# Design review: a minibinder against a mycobacterial LpqN/LpqT lipoprotein

This site on an LpqN/LpqT family lipoprotein from Mycobacteriaceae poses a mixed chemical problem. Its strands expose alanine and leucine among long, charged arginines, while the surrounding loops carry acidic side chains. A binder must cover nonpolar surface while accommodating both kinds of charge. All structures and binding effects described here are computed, and none has been measured.

Target sequence: MSITESKITAVVLVTTLLAVGCTREASNPATEQTEASGTPTEQSKVTGTASACNVVSAPMTAVRSLANEPQIVIPQPAGWERDPENESEERRFAMANGSLKAGRIASATVALRTLQGHRDPATELESVRVRTEKDPGNTHVTATDTEVCGFPGQTVHFTRTSDGLPSADETLLVVVVPAADETHQVAVTTRTTHGDDPEYQRAIGTILSGVQVLTPATA

Starting 94-residue minibinder: SREERRFREAERLLRRARRAGPGGPPHSPEARAFLERLRRERGSNLPDFVFNLLEAVRRGDREAIDDAYFDMVIHGIPSEEARAFLRLARRQLR

Modelled complex:
């Protein structure tokens, strides 16, 4: 009997780069700081507030959530239309783009669930990754750690194949939002049957990088 | 109806998985046949998640049941059908 252990080989890259930043950091304070309405070091990166979020140049649409749930806003690029028939109690938002080349169809959804108790975000993200990797319908699974508005998250890319359906290129962004007595999970899923379409890739880059996940409005 | 028969069959399979327990065999030929029919009938990811429900129930693992359900939601399985399978699985662990 042998114990099978999958060891993750850690590649340690020692990179020491002195940042040769802008040597002209002494910018004149001659009215260029009109919007310096806050000390950048104090309040510019408060987790779960707009200051910690990426900003994209697309229309933003609110995702349905209760006051005691994370408040979610998602980019809705041109050509992506709301798809309320694909929404439910847990799938709080859906949109689709049927205007991609040659009748290609792409979709994006936001799902939200609340788990009781405090859950370690790294453990929850690993659980999602492992379930995705072990799903026999999934191939070419790759995962990247990320943050959304300061909350821990993970992006998982994969190809999903099911009998009777075309293969789909899928991207799953999961964000873990800790609270005192609860842990919320936000899952943003994009998919298409034409994953190498550069228009699709540009659109989901905007959607996934620009989604905002903010702290609940009430406890 | 065909839907009603499908859920009754699923419930019987889940109950059998629960009785087999964590040390029991993973799946019966009947469970495999059911999953194959479901795949043909639905043309979707649903059978993979029903497989995960069978395994979760066999182990008595409520968290795994809830995870399988959320994965259905993530992958676009119709919510009412997913909820029906969730209810069937949860009944085995009450």
């Amino acid at each position: 009997m042998s114990i099978t252990e999958s060891k993750i080989t850690a590649v340690v890259l020692v990179t020491t780069l002195l940042a040769v930043g802008c040597t002209r950091e002494a910018s004149n304070p001659a009215t260029e700081q009109t919007e310096a309405s806050g000390t950048p070091t104090e309040q510019s990166k408060v987790t779960g507030t707009a200051s910690a979020c990426n900003v994209v140049s697309a229309p933003m649409t609110a995702v349905r959530s209760l006051a005691n749930e994370p408040q979610i806003v998602i980019p809705q690029p041109a050509g992506w239309e709301r798809d309320p028939e694909n929404e439910s109690e847990e799938r709080r938002f859906a949109m689709a783009n049927g205007s991609l080349k040659a009748g290609r169809i792409a979709s994006a959804t936001v799902a939200l669930r609340t788990l009781q108790g405090h859950r370690d975000p790294a453990t929850e993200l690993e659980s999602v990754r492992v379930r995705t990797e072990k799903d026999p319908g999934n191939t070419h699974v790759t995962a990247t750690d990320t943050e959304v508005c300061g909350f821990p998250g993970q992006t998982v890319h994969f190809t999903r194949t099911s009998d009777g359906l075309p293969s789909a290129d899928e991207t799953l962004l999961v964000v873990v939002v800790p609270a005192a007595d609860e842990t919320h999970q936000v899952a943003v899923t994009t998919r298409t049957t034409h994953g190498d379409d550069p228009e699709y890739q540009r659109a989901i880059g905007t959607i996934l990088s620009g989604v905002q996940v903010l702290t609940p409005a009430t406890a | 109806s065909r839907e009603e028969r499908r859920f009754r069959e699923a419930e019987r399979l889940l109950r059998r998985a629960r009785r087999a327990g964590p040390g029991g065999p993973p799946h019966s030929p009947e469970a495999r046949a059911f999953l194959e029919r479901l795949r043909r009938e639905r043309g979707s990811n649903l059978p993979d998640f029903v497989f995960n429900l069978l395994e979760a129930v066999r182990r008595g693992d409520r968290e795994a049941i809830d995870d399988a359900y959320f994965d259905m939601v993530i992958h676009g399985i119709p919510s009412e059908e997913a909820r029906a399978f969730l209810r069937l699985a949860r009944r085995q662990l009450r």

Binder helix 4 supplies most of the starting interface. Its F70 and I74 lie against the target's strands, and its E63, D67 and D71 pair with target arginines. Binder helix 3 sits beside target R160. Each mutant is built from and compared with the baseline, the best design up to that point.

## Helix 4 and the target's arginines

N45D/D67W is predicted to impair binding severely. In the baseline, binder N45 on helix 3 rests against target R160, and binder D67 forms salt bridges with target R113 and R131. The mutant cannot be placed reliably, so its contacts are unknown. Replacing an acid between arginines with a bulky neutral ring is a plausible cause, although N45D may contribute.

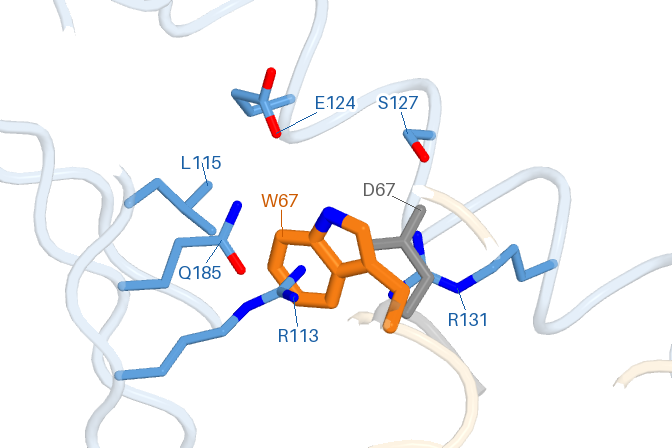
D67W, laid onto the baseline pose near target R113 and R131, with the old side chain gray, the new one orange and target residues blue. Only one of the repeated predictions is pictured each time, with dashes for its possible hydrogen bonds; the text goes by what most predictions agree on, which may be fewer bonds.

D71E/G76Y is expected to be a much weaker binder. Binder E71 keeps the salt bridge to target R131, and Y76, in the loop after helix 4, makes a backbone hydrogen bond with target R91, which glycine only grazes. Elsewhere, binder R39 leaves target D163 and binder D48 loses its bridge to target R160. The larger side chains may fit locally at the expense of distant contacts.

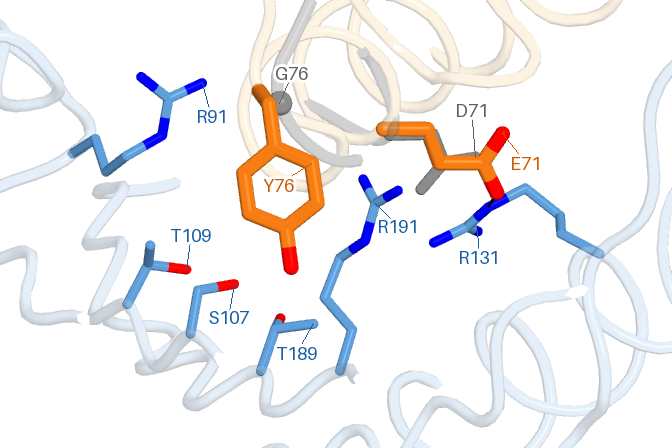
D71E and G76Y, with target R91, R131 and R191.

For F49W/H75F, predicted affinity is lower. Binder F75 keeps histidine's packing against target R160 and adds target F158. On helix 3, W49 loses phenylalanine's faint contact with target D135 and R160, and the bridge from binder D48 to target R160 disappears. The added aromatic packing apparently does not compensate, but either substitution could be responsible.

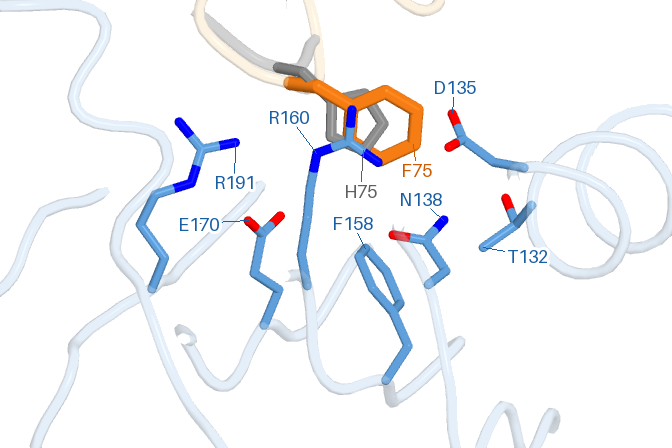
H75F among target residues including F158, R160 and E170.

A68V/G76L is predicted to improve binding and becomes the baseline. Binder position 68, on helix 4, has no persistent target contact as alanine or valine, and L76, like glycine, only brushes target R91. These contacts do not explain the gain. Binder D48 again loses its bridge to target R160, which suggests that this pairing is dispensable.

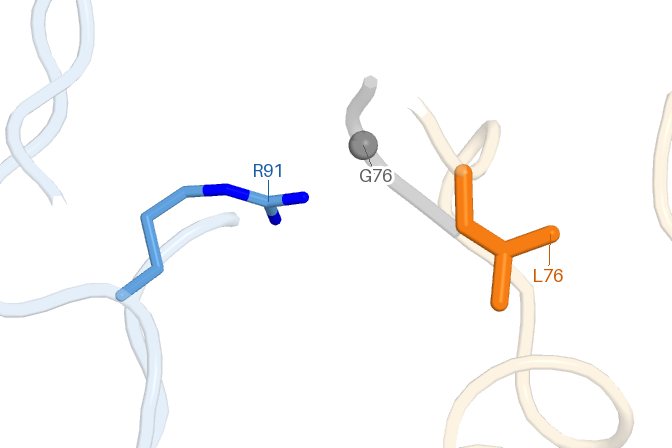
G76L beside target R91.

## The strand surface and its margins

R42I/F70H is predicted to destabilize the complex greatly. Binder position 42, on helix 2, engages the target in neither form. Binder F70 spreads across target A111, L112, R113 and A187, whereas H70 retains only R113 and the binder shifts. A smaller, more polar ring is probably a poor cover for this largely nonpolar patch.

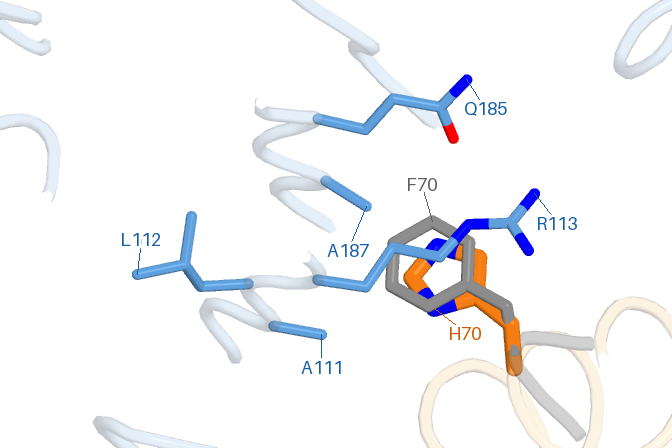
F70H with target A111, L112, R113, Q185 and A187.

Predicted affinity is far lower for D67Q/H75M. Binder Q67 still leans on target R131 but forfeits the salt bridges, and M75 trades target F158 and R160 for T132. As the pose moves, binder I74 gains a backbone hydrogen bond with target T189, while binder D66 loses one with target R113. Polarity without charge may be insufficient at position 67, though H75M confounds that reading.

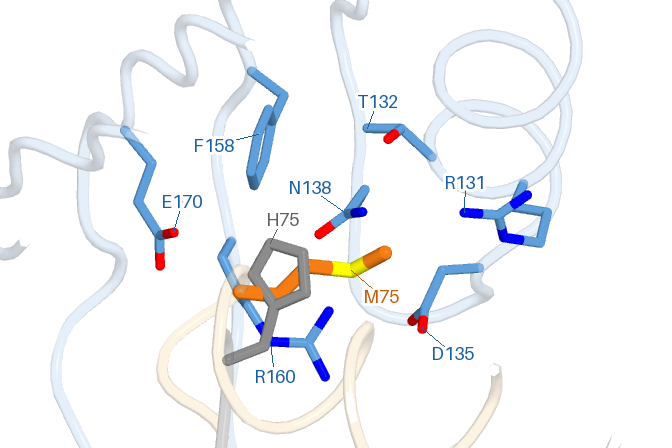
H75M with target T132, F158, R160 and their neighbors.

H75R/L86Y leaves predicted affinity about the same and is not kept. Binder R75 loses target F158 and packs against the like-charged target R160, but gains a backbone hydrogen bond with target R91. Binder position 86, on helix 5, remains without steady contact. The binder resettles, bringing its S44 onto target D163 and its I77 onto target N86 and E87, so gains may offset repulsion.

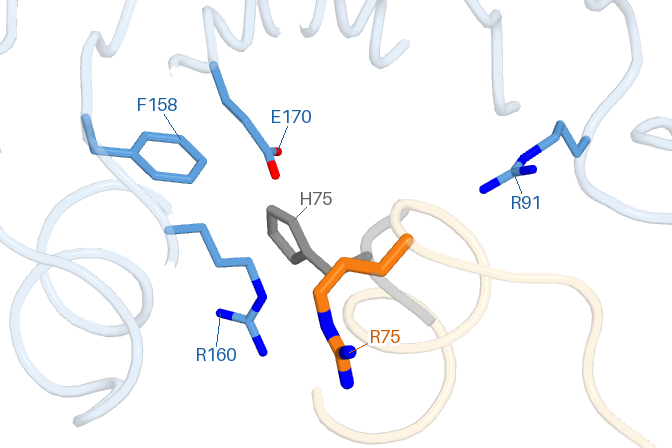
H75R with target R91, F158, R160 and E170.

## The flanking loops and helix 4's acidic face

V73G/R83Y is expected to be a far weaker binder. Binder G73 preserves the backbone hydrogen bond with target R91 but loses valine's packing on target E90. On helix 5, position 83 exchanges a glancing contact with target E85 for one with S88. The binder moves, and new hydrogen bonds to target E89 and R91 do not make up the difference. Glycine may both leave a gap and loosen helix 4.

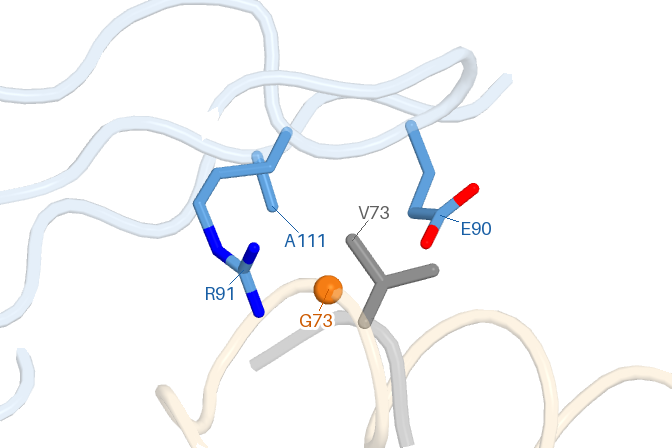
V73G with target E90, R91 and A111.

G43F/R87P is predicted to impair binding. Binder G43, in a loop, skims target D163, G164 and L165, and phenylalanine gives up that proximity. Binder position 87 has no lasting target contact either way. The cost may be conformational, since glycine permits turns that phenylalanine resists and proline can disrupt helix 5.

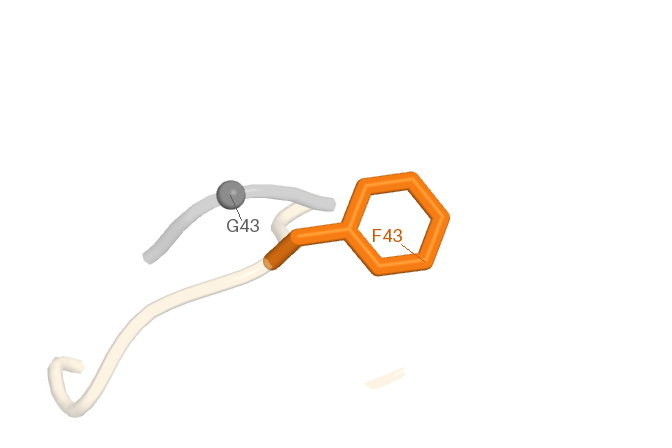
G43F, with the old binder laid onto the new pose and no target residue near enough to draw.

D66E/R83K is predicted to leave binding essentially unchanged, so the baseline stands. Binder E66 retains the backbone hydrogen bond with target R113 but loses aspartate's salt bridge, and K83 drops a marginal contact with target E85. In the shifted pose, binder S44 meets target D163 and binder I77 meets target N86 and R91. The bridge from position 66 therefore looks replaceable.

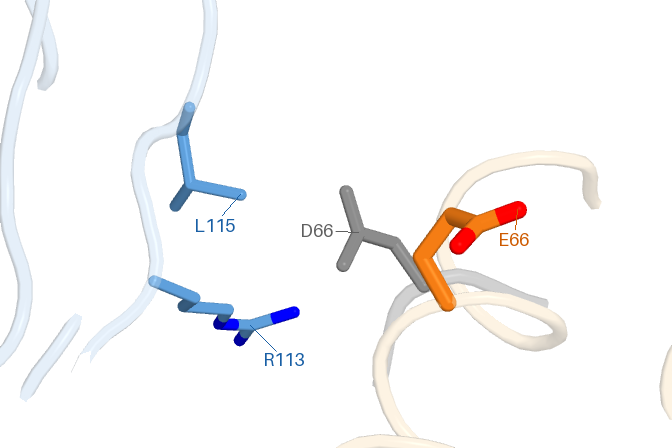
D66E beside target R113 and L115.

With F49H/D67Y, predicted affinity is much lower. Binder H49 loses the light contact with target D135 and R160, and Y67 scarcely reaches target R131, with no salt bridges left. The displaced binder gains hydrogen bonds to target E170 and R91, but its E63 leaves target R119, its F70 leaves target A111 and L112, and its D71 approaches the like-charged target D135. This suggests that D67 helps hold the whole helix in register.

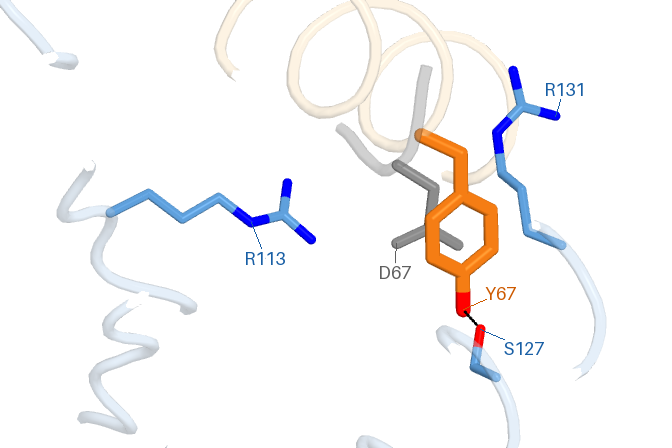
D67Y with target R113, S127 and R131.

L86E/R90V is expected to bind about as well as the baseline and is not carried forward. Binder E86 forms a salt bridge with target R91 where leucine has no steady partner, while binder V90 gives up arginine's bridge to target E89. Helix 5 appears to exchange one ion pair for another of similar value.

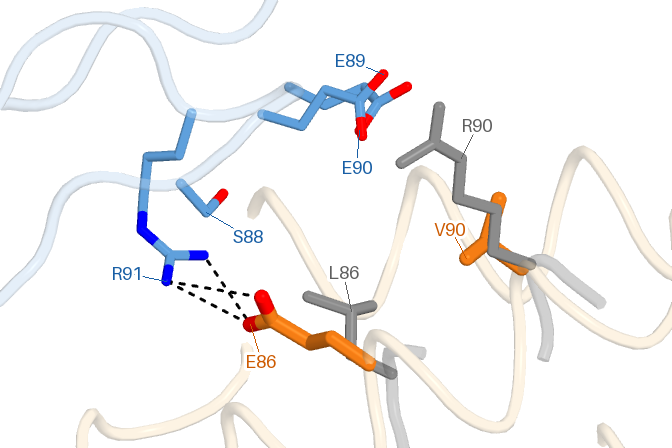
L86E and R90V with target S88, E89, E90 and R91.

D66S/D71M is predicted to destabilize the complex. Binder S66 keeps the backbone hydrogen bond with target R113 and replaces the salt bridge with a side-chain hydrogen bond. Binder M71 lies against target R131 but cannot pair with its charge. Neutral contacts seem to serve these arginines less well than acids do, although each substitution's share is unresolved.

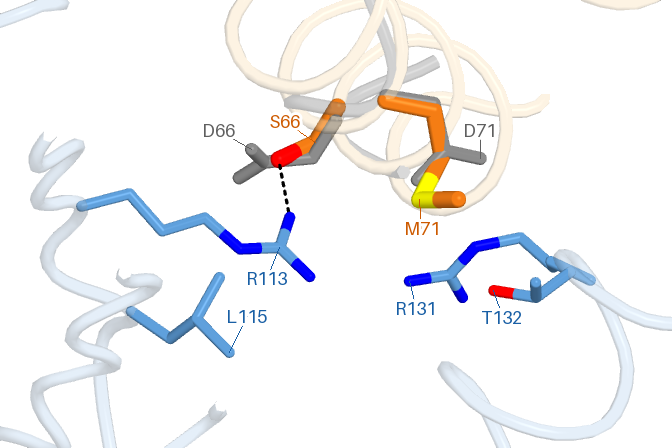
D66S and D71M with target R113, L115, R131 and T132.

## Helices 3 and 4 and the binder's loops

P26V/N52A is expected to be a stronger binder, and both substitutions join the baseline. Neither binder position 26, in a loop, nor 52, on helix 3, holds a target contact before or after. Binder D48 newly packs against target P136. Alanine's preference for helices might steady helix 3, but the contacts offer no direct explanation and neither substitution can be credited alone.

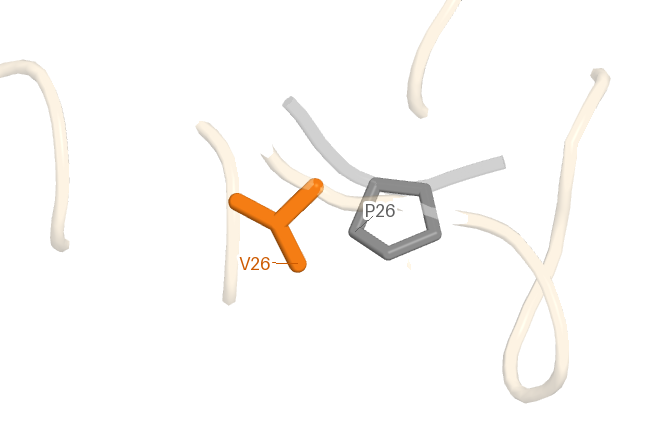
P26V, with no target residue close enough to be shown.

E63M/D66S is predicted to impair binding sharply. Binder M63 loses the salt bridge to target R119, and S66 loses the backbone hydrogen bond with target R113. The pose changes, separating binder R39 from target D163 and breaking the hydrogen bond from binder N45 to target S162. Because S66 does hold R113 in D66S/D71M, removal of the charge at position 63 is a reasonable suspect, though the baselines differ.

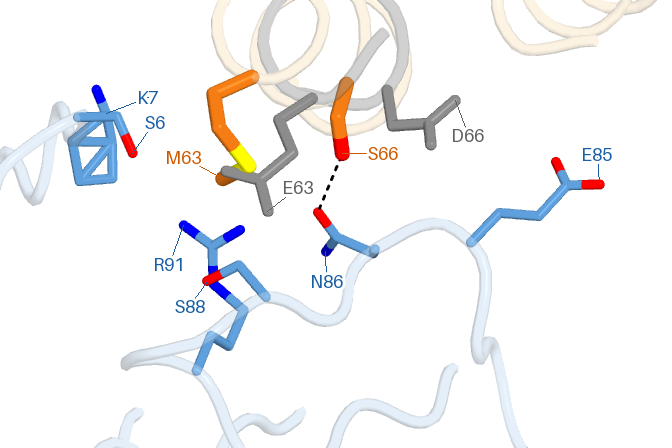
E63M and D66S, with the old binder laid onto the new pose and target residues including E85, N86, S88 and R91.

Predicted affinity is far lower for S28T/N45D. Binder loop position 28 has no regular target partner in either form. Binder N45 hydrogen-bonds to target R160 and S162, whereas D45 hardly meets them. Binder R39 and L76 lose their hold on target D163 and R91, respectively, although binder R90 gains bridges to target E89 and E90. An acid might seem suited to R160, but aspartate lacks the amide's hydrogen-bond donor, which this loop may need.

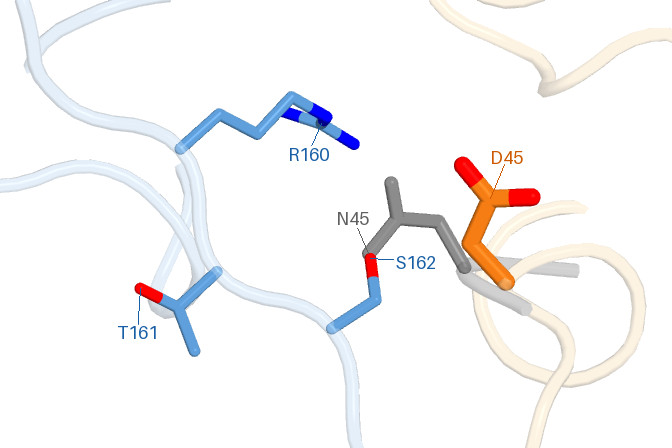
N45D with target R160, T161 and S162.

D67V/D71E is predicted to destabilize the complex severely. In the baseline, binder D67 bridges to target R113 and R131, and binder D71 also pairs with R131. No dependable placement emerges for the mutant. Valine removes a charge and glutamate lengthens the reach of another, probably spoiling the match to these arginines.

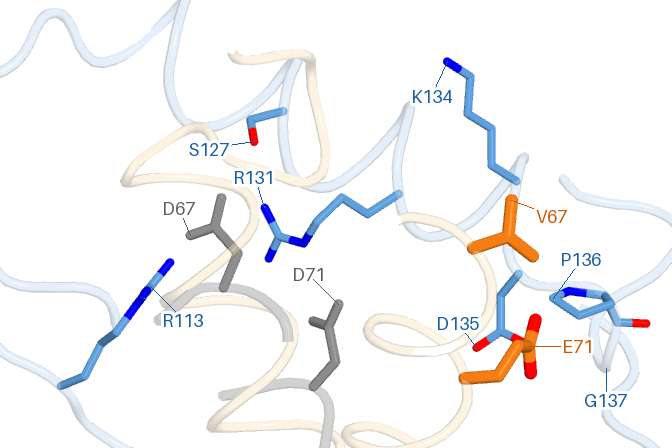
D67V and D71E, laid onto the baseline pose near target R113, R131 and D135.

F49S/L76D is expected to be a much weaker binder. In this baseline, binder L76 packs against target R91 and R191, whereas D76 merely skirts R91. Binder S49 loses the slight contact with target D135 and R160. The binder shifts, and its R39 and N45 lose their bonds to target D163 and S162. These arginines may offer position 76 their hydrocarbon stems more readily than their charges, though losing F49 could also disturb the binder's fold.

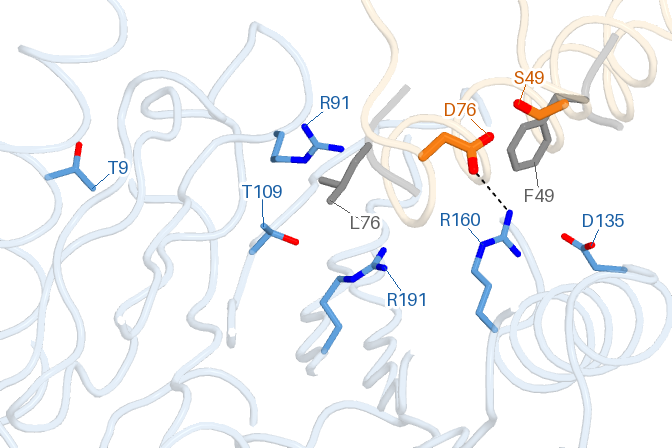
F49S and L76D with target residues including R91, D135, R160 and R191.

## The interface as a whole

The best design overall carries P26V/N52A/A68V/G76L. Its predicted affinity is higher than that of the starting design, and its interface is modelled with confidence.

Final sequence: SREERRFREAERLLRRARRAGPGGPVHSPEARAFLERLRRERGSNLPDFVFALLEAVRRGDREAIDDVYFDMVIHLIPSEEARAFLRLARRQLR

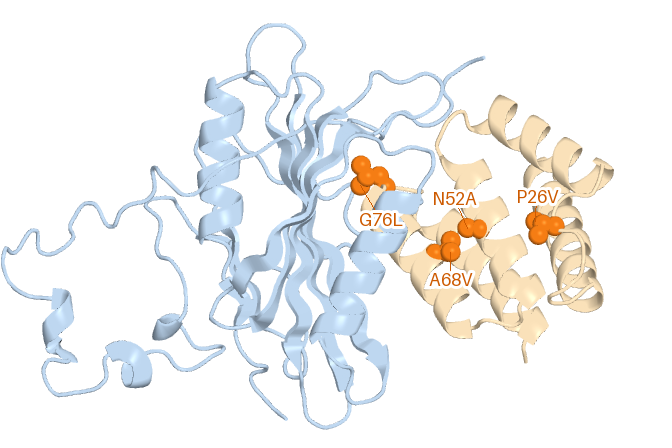
The final complex, with the target pale blue, the binder pale orange and the side chains of P26V/N52A/A68V/G76L as orange spheres.

The predictions favor a binder helix that combines an acidic edge with a hydrophobic patch. Since substitutions come in pairs, preferences at single positions remain inferences. Binder E63 should stay acidic for target R119, D67 for target R113 and R131, and D71 for R131, with aspartate preferred at the latter two. Binder F70 supplies a nonpolar ring over target A111, L112 and A187. Beside it, aliphatic V73 packs on target E90 and R91, and I74, which is never varied, on target L172 and A187.

Around this core, the models favor an amide at binder position 45 for target R160 and S162, leucine at 76 against target R91 and R191, and a pose that keeps binder R39 on target D163. Binder H75 fits against target F158 and R160, with arginine apparently tolerated, as is glutamate at binder position 66. Binder V26, A52 and V68 are worth retaining despite lacking direct contacts, while positions 83, 86 and 90 show some latitude.

The predictions argue against neutralizing binder positions 63, 67 or 71, shrinking F70 or V73, replacing F49, or putting glycine or proline into the interface helices. They also discourage adding an acid at 45 or 76 simply because a target arginine lies nearby.